Biochemist: The target is PTS sugar transporter subunit IIA from Alcaligenaceae.

Target sequence: MVRVVLVMHQPLGSAFAHCAGHVLGCEPDIVLMDITPADSPEDKVIQLQAILAEAPATLVLTDIFGATPFNIARKAVEATQAQGARAELVTGTNLCMIIKALTGPRDNLQELVELVRASGAKGIVSACCTT

Starting nanobody sequence: QVQLVETGGGLVQPGGSLKLSCAASGSSISDYLMGWYRQAPGKQRELVATMYGDAGLISEDSVKGRFTISRDNAKNTVYLQMNSLKPEDTAVYYCNALGIIGRYSEYWGQGTQVTVSS

Computed backbone of the complex, before any changes:
Amino acid sequence: MVRVVLVMHQPLGSAFAHCAGHVLGCEPDIVLMDITPADSPEDKVIQLQAILAEAPATLVLTDIFGATPFNIARKAVEATQAQGARAELVTGTNLCMIIKALTGPRDNLQELVELVRASGAKGIVSACCTT
Amino acid sequence: QVQLVETGGGLVQPGGSLKLSCAASGSSISDYLMGWYRQAPGKQRELVATMYGDAGLISEDSVKGRFTISRDNAKNTVYLQMNSLKPEDTAVYYCNALGIIGRYSEYWGQGTQVTVSS
Repeated sequence: MVRVVLVMHQPLGSAFAHCAGHVLGCEPDIVLMDITPADSPEDKVIQLQAILAEAPATLVLTDIFGATPFNIARKAVEATQAQGARAELVTGTNLCMIIKALTGPRDNLQELVELVRASGAKGIVSACCTT
Repeated sequence: QVQLVETGGGLVQPGGSLKLSCAASGSSISDYLMGWYRQAPGKQRELVATMYGDAGLISEDSVKGRFTISRDNAKNTVYLQMNSLKPEDTAVYYCNALGIIGRYSEYWGQGTQVTVSS
């Protein structure tokens, strides 16, 4: 089963997990790593590597591309892939992506990545409301 | 609710060894991201070793090859084996348990002093 991990600016990952729990009506199967300015990025990379090494496959979701949480996640994913474990990283996460990650096919990491990206894009709509 | 109690600290000569124990109660350590941190006087607390499931990692390059993290699920205890101790290893060592499934929870032990001095 693909493990789902959120690596985001505090409190965004925790807030997403709370919202996902509300939408789904159950405790979400989500691993959290909220990042603060006080955190050592190097320590967070090591902690995330331990999380990734414990599962055969992991989908990591981050908020802003290029920010500290993304750089932590990228380094841990690269180290995990070098060890032969399967991990993928997707950025720009919205709630639609998280709901898809939890409800989609959790037995194929690459398929789940594509469905999550598609769900995120589909959930972004420019809705016109004025005449 | 998790309580963590560290033991095994003390005064040791350079080159000696200590084994720290972190006994947990209230919940199984198998559900938590476990860590050993240390804080020397006047310095920031730093991660030394971390363990999730069977995956244990050493964070500090200066202790690689000298320190080992392990766990005993039957005793609900995490260990830090410290070999070839040096004066710069002198610090208060803290056990940490981080619940990371669905929501955060974080628990700290009270710390145990390790002093490496001749």

Structural biologist: All the structures and outcomes here are computed predictions, not measurements, and real binding may differ.

Biochemist: The first step is R103E in the binder's CDR3, numbering sequentially along each chain. How does it fare?

Structural biologist: It ranks lower than the starting design. The arginine only grazes target L32, yet with glutamate the binder can no longer be placed reliably. The charge reversal may be unwelcome near target E27, though that is an inference.

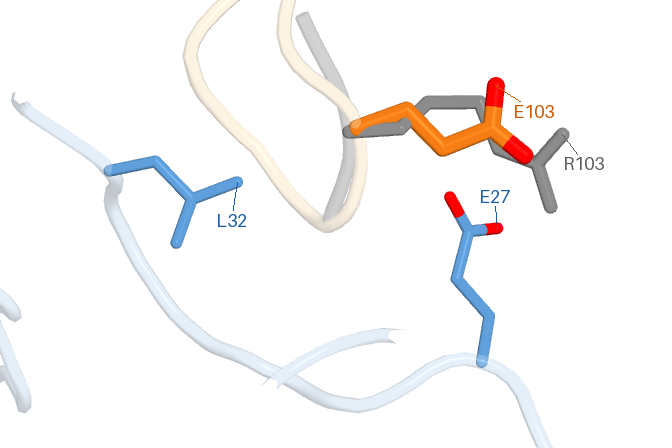
R103E near target E27 and L32, with the old side chain gray, the new one orange and target residues blue. Dashes in these pictures mark polar contacts in a single prediction; some don't hold up in repeat predictions, and the text doesn't count them.

Biochemist: What about I100F, in the same loop?

Structural biologist: That is predicted to impair binding. Binder I100 rests against target V31 and I51, and its backbone hydrogen-bonds to that of strand residue L32. Phenylalanine leaves the docking uncertain, perhaps because the ring is too bulky for this spot between strand and helix.

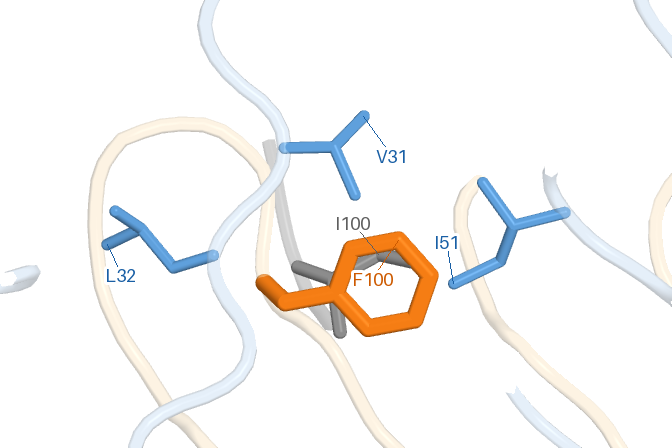
I100F with target V31, L32 and I51.

Biochemist: And I101Y, next door?

Structural biologist: It ranks about level with the start, so isoleucine stays. Tyrosine gives up the contact with target V31, lies against D29 and I30, and hydrogen-bonds to D29. The exchange seems to be roughly even.

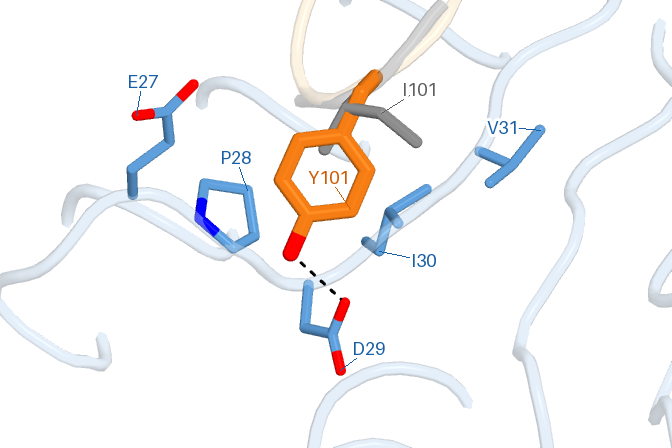
I101Y beside target residues E27 through V31.

Biochemist: What does Y52F do in CDR2?

Structural biologist: It ranks far higher and becomes the best design so far. Both rings sit on A50, I51 and E54 of the target helix, so the contacts alone don't explain the gain. Phenylalanine lacks only the hydroxyl, and may keep the packing without the cost of partly burying a polar group.

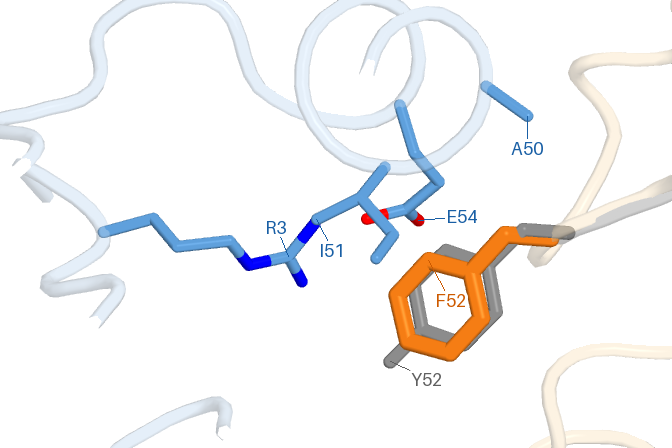
Y52F with target A50, I51 and E54.

Biochemist: With F52 carried forward, how does I100T do?

Structural biologist: The calculation has no real preference, and I100 is kept. Threonine preserves the backbone hydrogen bond to target L32 but loses the packing on V31 and I51. A salt bridge that binder R103 makes to target E27 in the best design so far also goes. Those side-chain contacts appear dispensable here.

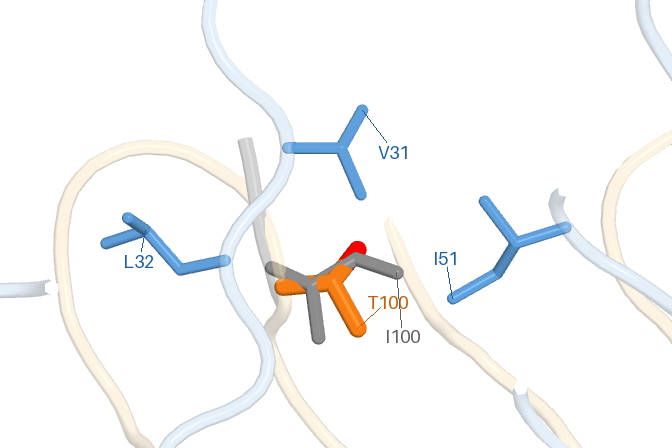
I100T with target V31, L32 and I51.

Biochemist: What happens with G102P in CDR3?

Structural biologist: It is strongly disfavored by the calculation. Glycine's backbone hydrogen bond to target I30 gives way to proline leaning on E27. Binder I101 gains packing on target V31, while R103 loses its salt bridge. Proline has no amide hydrogen and restricts the backbone, so it may force an unsuitable shape on the loop.

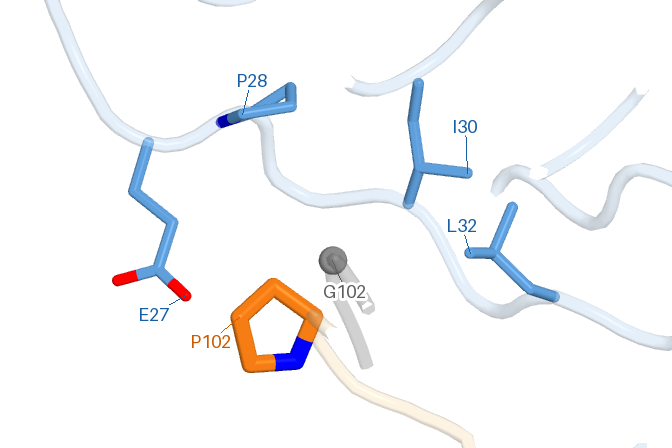
G102P near target E27, I30 and L32.

Biochemist: And L57W, back in CDR2?

Structural biologist: It ranks worse than the best design so far. Leucine covers target I46, Q49 and A50, whereas tryptophan leaves I46 and reaches A53. Binder A55 loses its hold on target A50 and A53, suggesting that the large ring crowds its neighbor. A new hydrogen bond from binder Y104 to target K44 doesn't make up the difference.

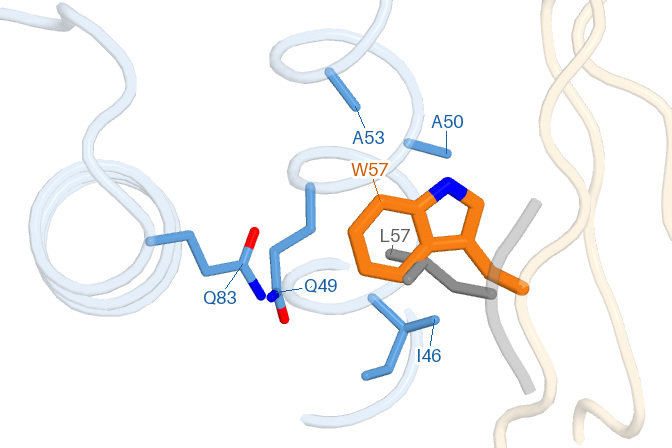
L57W with target I46, Q49, A50 and A53.

Biochemist: Suppose L33M in CDR1 comes together with F52L?

Structural biologist: The pair is inferior by the score. Methionine keeps leucine's contact with target Q47 and adds I51, while L52 retains target I51 and E54 but loses A50. Binder L47 gains a backbone hydrogen bond to target D43 and packing on I46, and the R103 salt bridge disappears. Losing the ring may matter, but the two changes can't be separated.

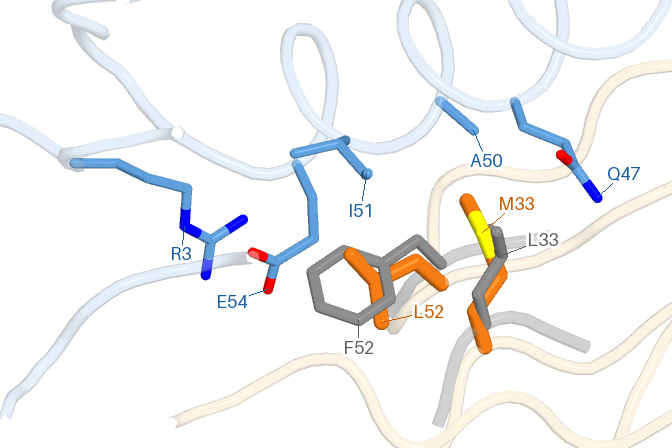
F52L and L33M with target Q47, A50, I51 and E54.

Biochemist: How about F52N alone?

Structural biologist: It ranks lower. Asparagine still meets target A50 and I51 and now hydrogen-bonds to E54. Binder L47 and Y104 gain contacts with target I46 and K44, respectively, but binder A55 comes away from the helix. My reading is that this patch prefers a broad nonpolar face to a small amide.

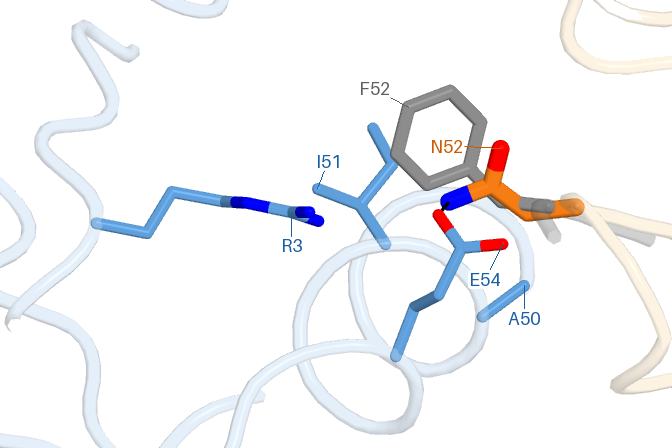
F52N with target A50, I51 and E54.

Biochemist: And F52M combined with R103N?

Structural biologist: Together they are predicted to impair binding severely. Methionine reaches the same target residues as phenylalanine, but N103 loses the salt bridge to target E27 and finds no stable partner. Binder I101 settles against target D29, I30 and V31, while G102 loses its backbone bond to I30. Either change, or both, could be responsible.

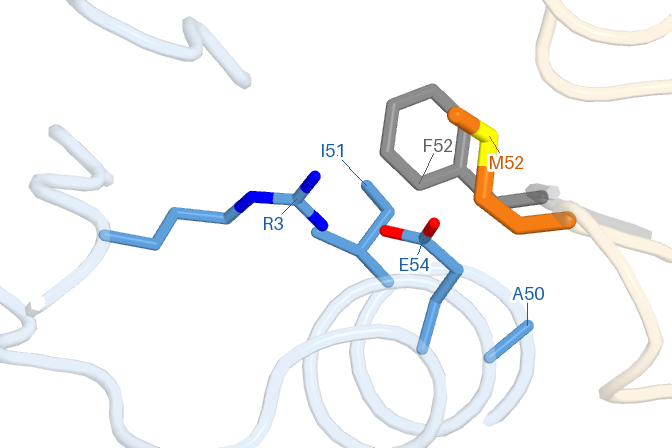
F52M with target A50, I51 and E54.

Biochemist: What of L33S with F52I?

Structural biologist: That step ranks far worse. Binder L33 lies against target Q47, and F52 against A50, I51 and E54; with both replaced, no dependable binding mode emerges. Shrinking both side chains plausibly removes too much of the surface facing the helix.

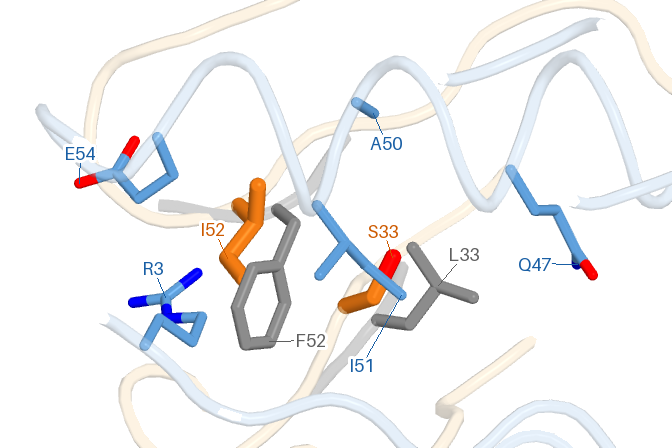
F52I and L33S with target Q47, A50, I51 and E54.

Biochemist: How do G53Y in CDR2 and I101R in CDR3 fare together?

Structural biologist: They rank better, and both are carried forward. Tyrosine lies against target E54, which glycine hardly reaches. Where isoleucine only brushes target I30 and V31, arginine forms a salt bridge with D29, although it also approaches the positively charged R3.

Elsewhere, binder L47 picks up target I46, and Y104 gains a backbone hydrogen bond to target S14 and a hydrogen bond to K44. The binder's G102 backbone bond and R103 salt bridge are lost, so neither looks essential. The credit belongs to the pair of changes jointly.

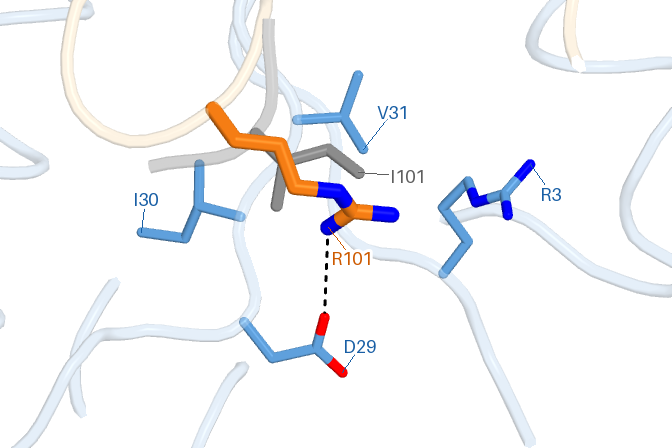
I101R with target R3, D29, I30 and V31.

Biochemist: What follows from L33G plus Y104N in CDR3?

Structural biologist: The design is far inferior by the score. Binder L33 contacts target Q47, while Y104 lies along strand residues L32, M33 and D34 and bonds to S14 and K44. With glycine and asparagine, the prediction finds no convincing placement. The pair probably weakens the grip on helix and strand at once.

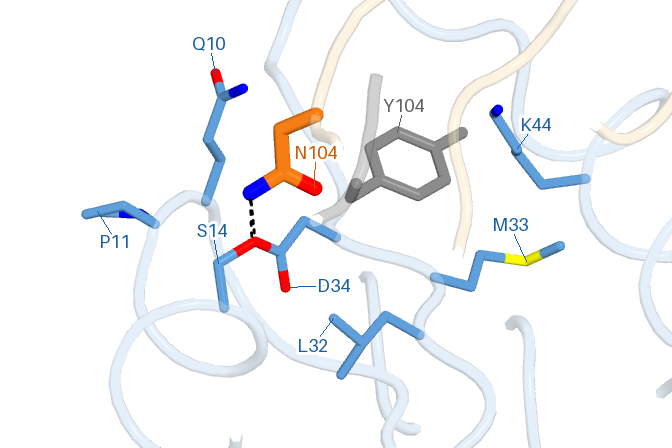
Y104N with target S14, L32, M33, D34 and K44.

Biochemist: And A55V in CDR2?

Structural biologist: It is favored by the calculation, giving a new best design so far. Valine touches target A50, A53 and E54, just as alanine does by this stage. With no new partner involved, I infer that its extra methyl groups fill the space against the helix more snugly.

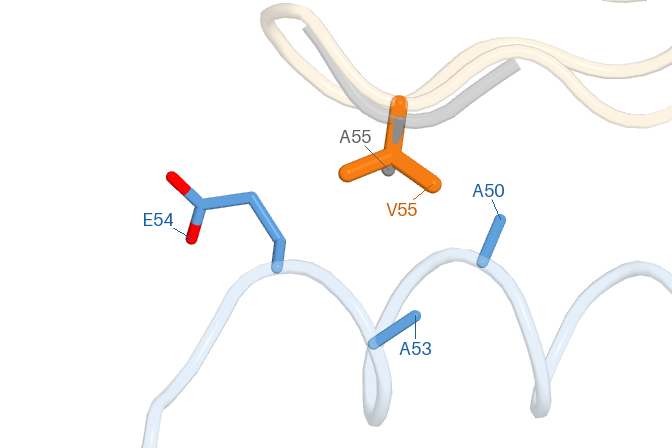
A55V with target A50, A53 and E54.

Biochemist: What does L57F do on that background?

Structural biologist: It ranks about the same, so leucine remains. Like tryptophan, phenylalanine keeps target Q49 and A50 and trades I46 for A53. Losing I46 is therefore unlikely to explain the tryptophan result by itself. Size may be the difference, although the neighboring binder residues have changed too.

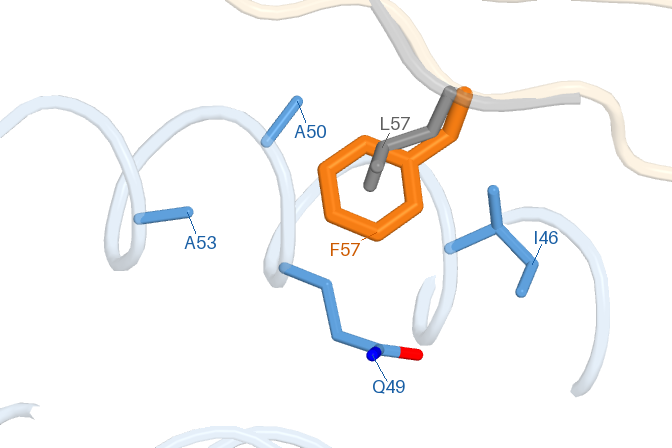
L57F with target I46, Q49, A50 and A53.

Biochemist: How about L33V together with T50P in CDR2?

Structural biologist: They rank far lower. Binder L33 now rests on target Q47 and I51, and T50 on I46 and Q47, but the variant has no trustworthy docked position. Proline could disturb the binder strand leading into the loop, and valine has a shorter reach than leucine. Neither effect is isolated.

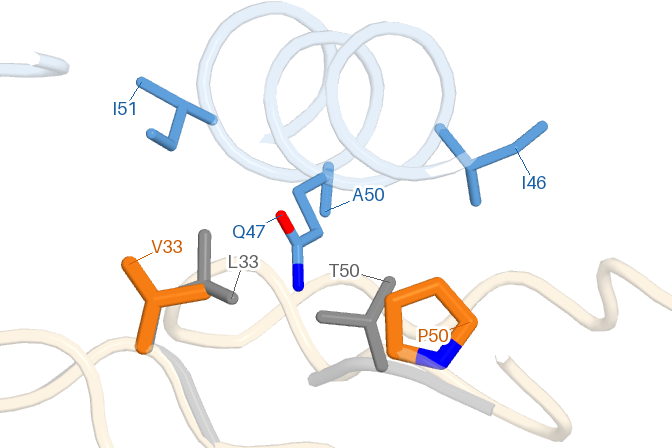
T50P and L33V laid onto the earlier design's pose, with target I46, Q47, A50 and I51.

Biochemist: What about Y53G with R101Y?

Structural biologist: That combination is heavily disfavored by the calculation. Glycine scarcely reaches target E54, and Y101 sits on target V31 in place of the salt bridge to D29. Binder G102 regains its backbone bond, but L47 loses target I46, and Y104 loses target S14 and L32. This supports Y53 and R101 as a pair without showing which matters more.

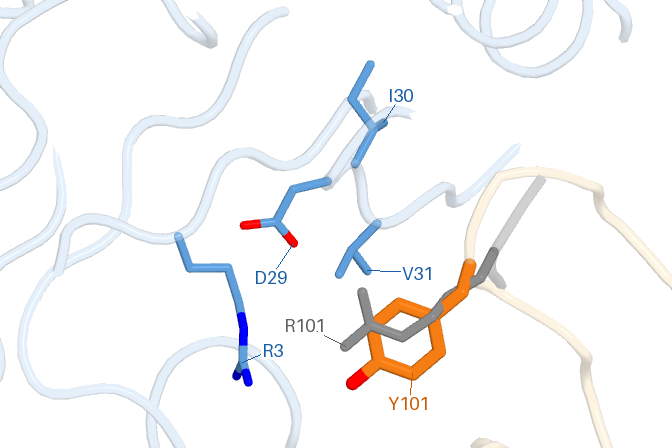
R101Y with target R3, D29, I30 and V31.

Biochemist: And R103T in CDR3?

Structural biologist: Predicted binding is essentially unchanged, and arginine stays. Both side chains merely skim target S14 and L32. The salt bridge to target E27 is already absent, so there is presumably little to lose.

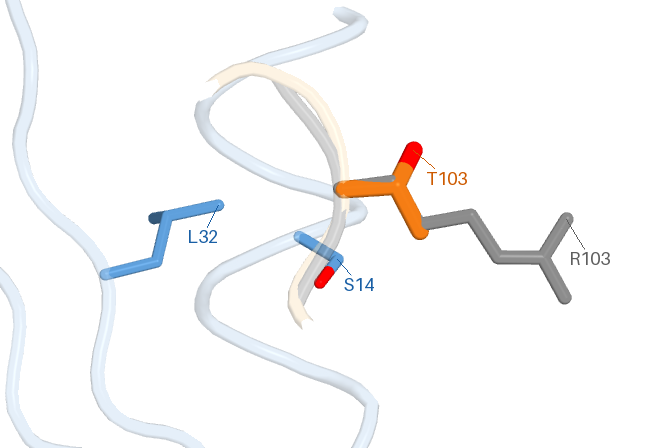
R103T with target S14 and L32.

Biochemist: Which design comes out best overall?

Structural biologist: The one carrying Y52F, G53Y, A55V and I101R. It ranks far higher than the start, and its interface is predicted with confidence.

Its sequence is: QVQLVETGGGLVQPGGSLKLSCAASGSSISDYLMGWYRQAPGKQRELVATMFYDVGLISEDSVKGRFTISRDNAKNTVYLQMNSLKPEDTAVYYCNALGIRGRYSEYWGQGTQVTVSS

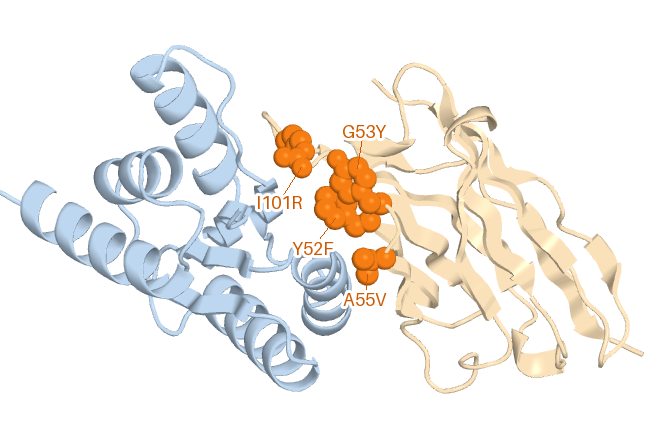
The final complex, with the target pale blue, the binder pale orange and side chains that differ from the start as orange spheres.

Biochemist: So what does this target want from a binder?

Structural biologist: The predictions favor close, largely nonpolar coverage of the target helix from D43 to E54. On the binder, that means phenylalanine at 52, valine at 55, and leucine or phenylalanine at 57. Binder L33, T50 and framework L47 gather around target Q47, which also takes a hydrogen bond from framework Y37.

Along the target strand, the favored design has a backbone hydrogen bond from binder position 100, where isoleucine or threonine serves, and the ring of Y104 across target L32 to D34. Binder Y53 and R101 are favored together, meeting target E54 and D29, respectively.

The predictions argue against phenylalanine at binder position 100, tryptophan at 57, tyrosine or asparagine at 52, proline at 102 and glutamate at 103. Shrinking L33, replacing Y104 and putting proline at 50 also look risky, though that evidence comes only from paired changes.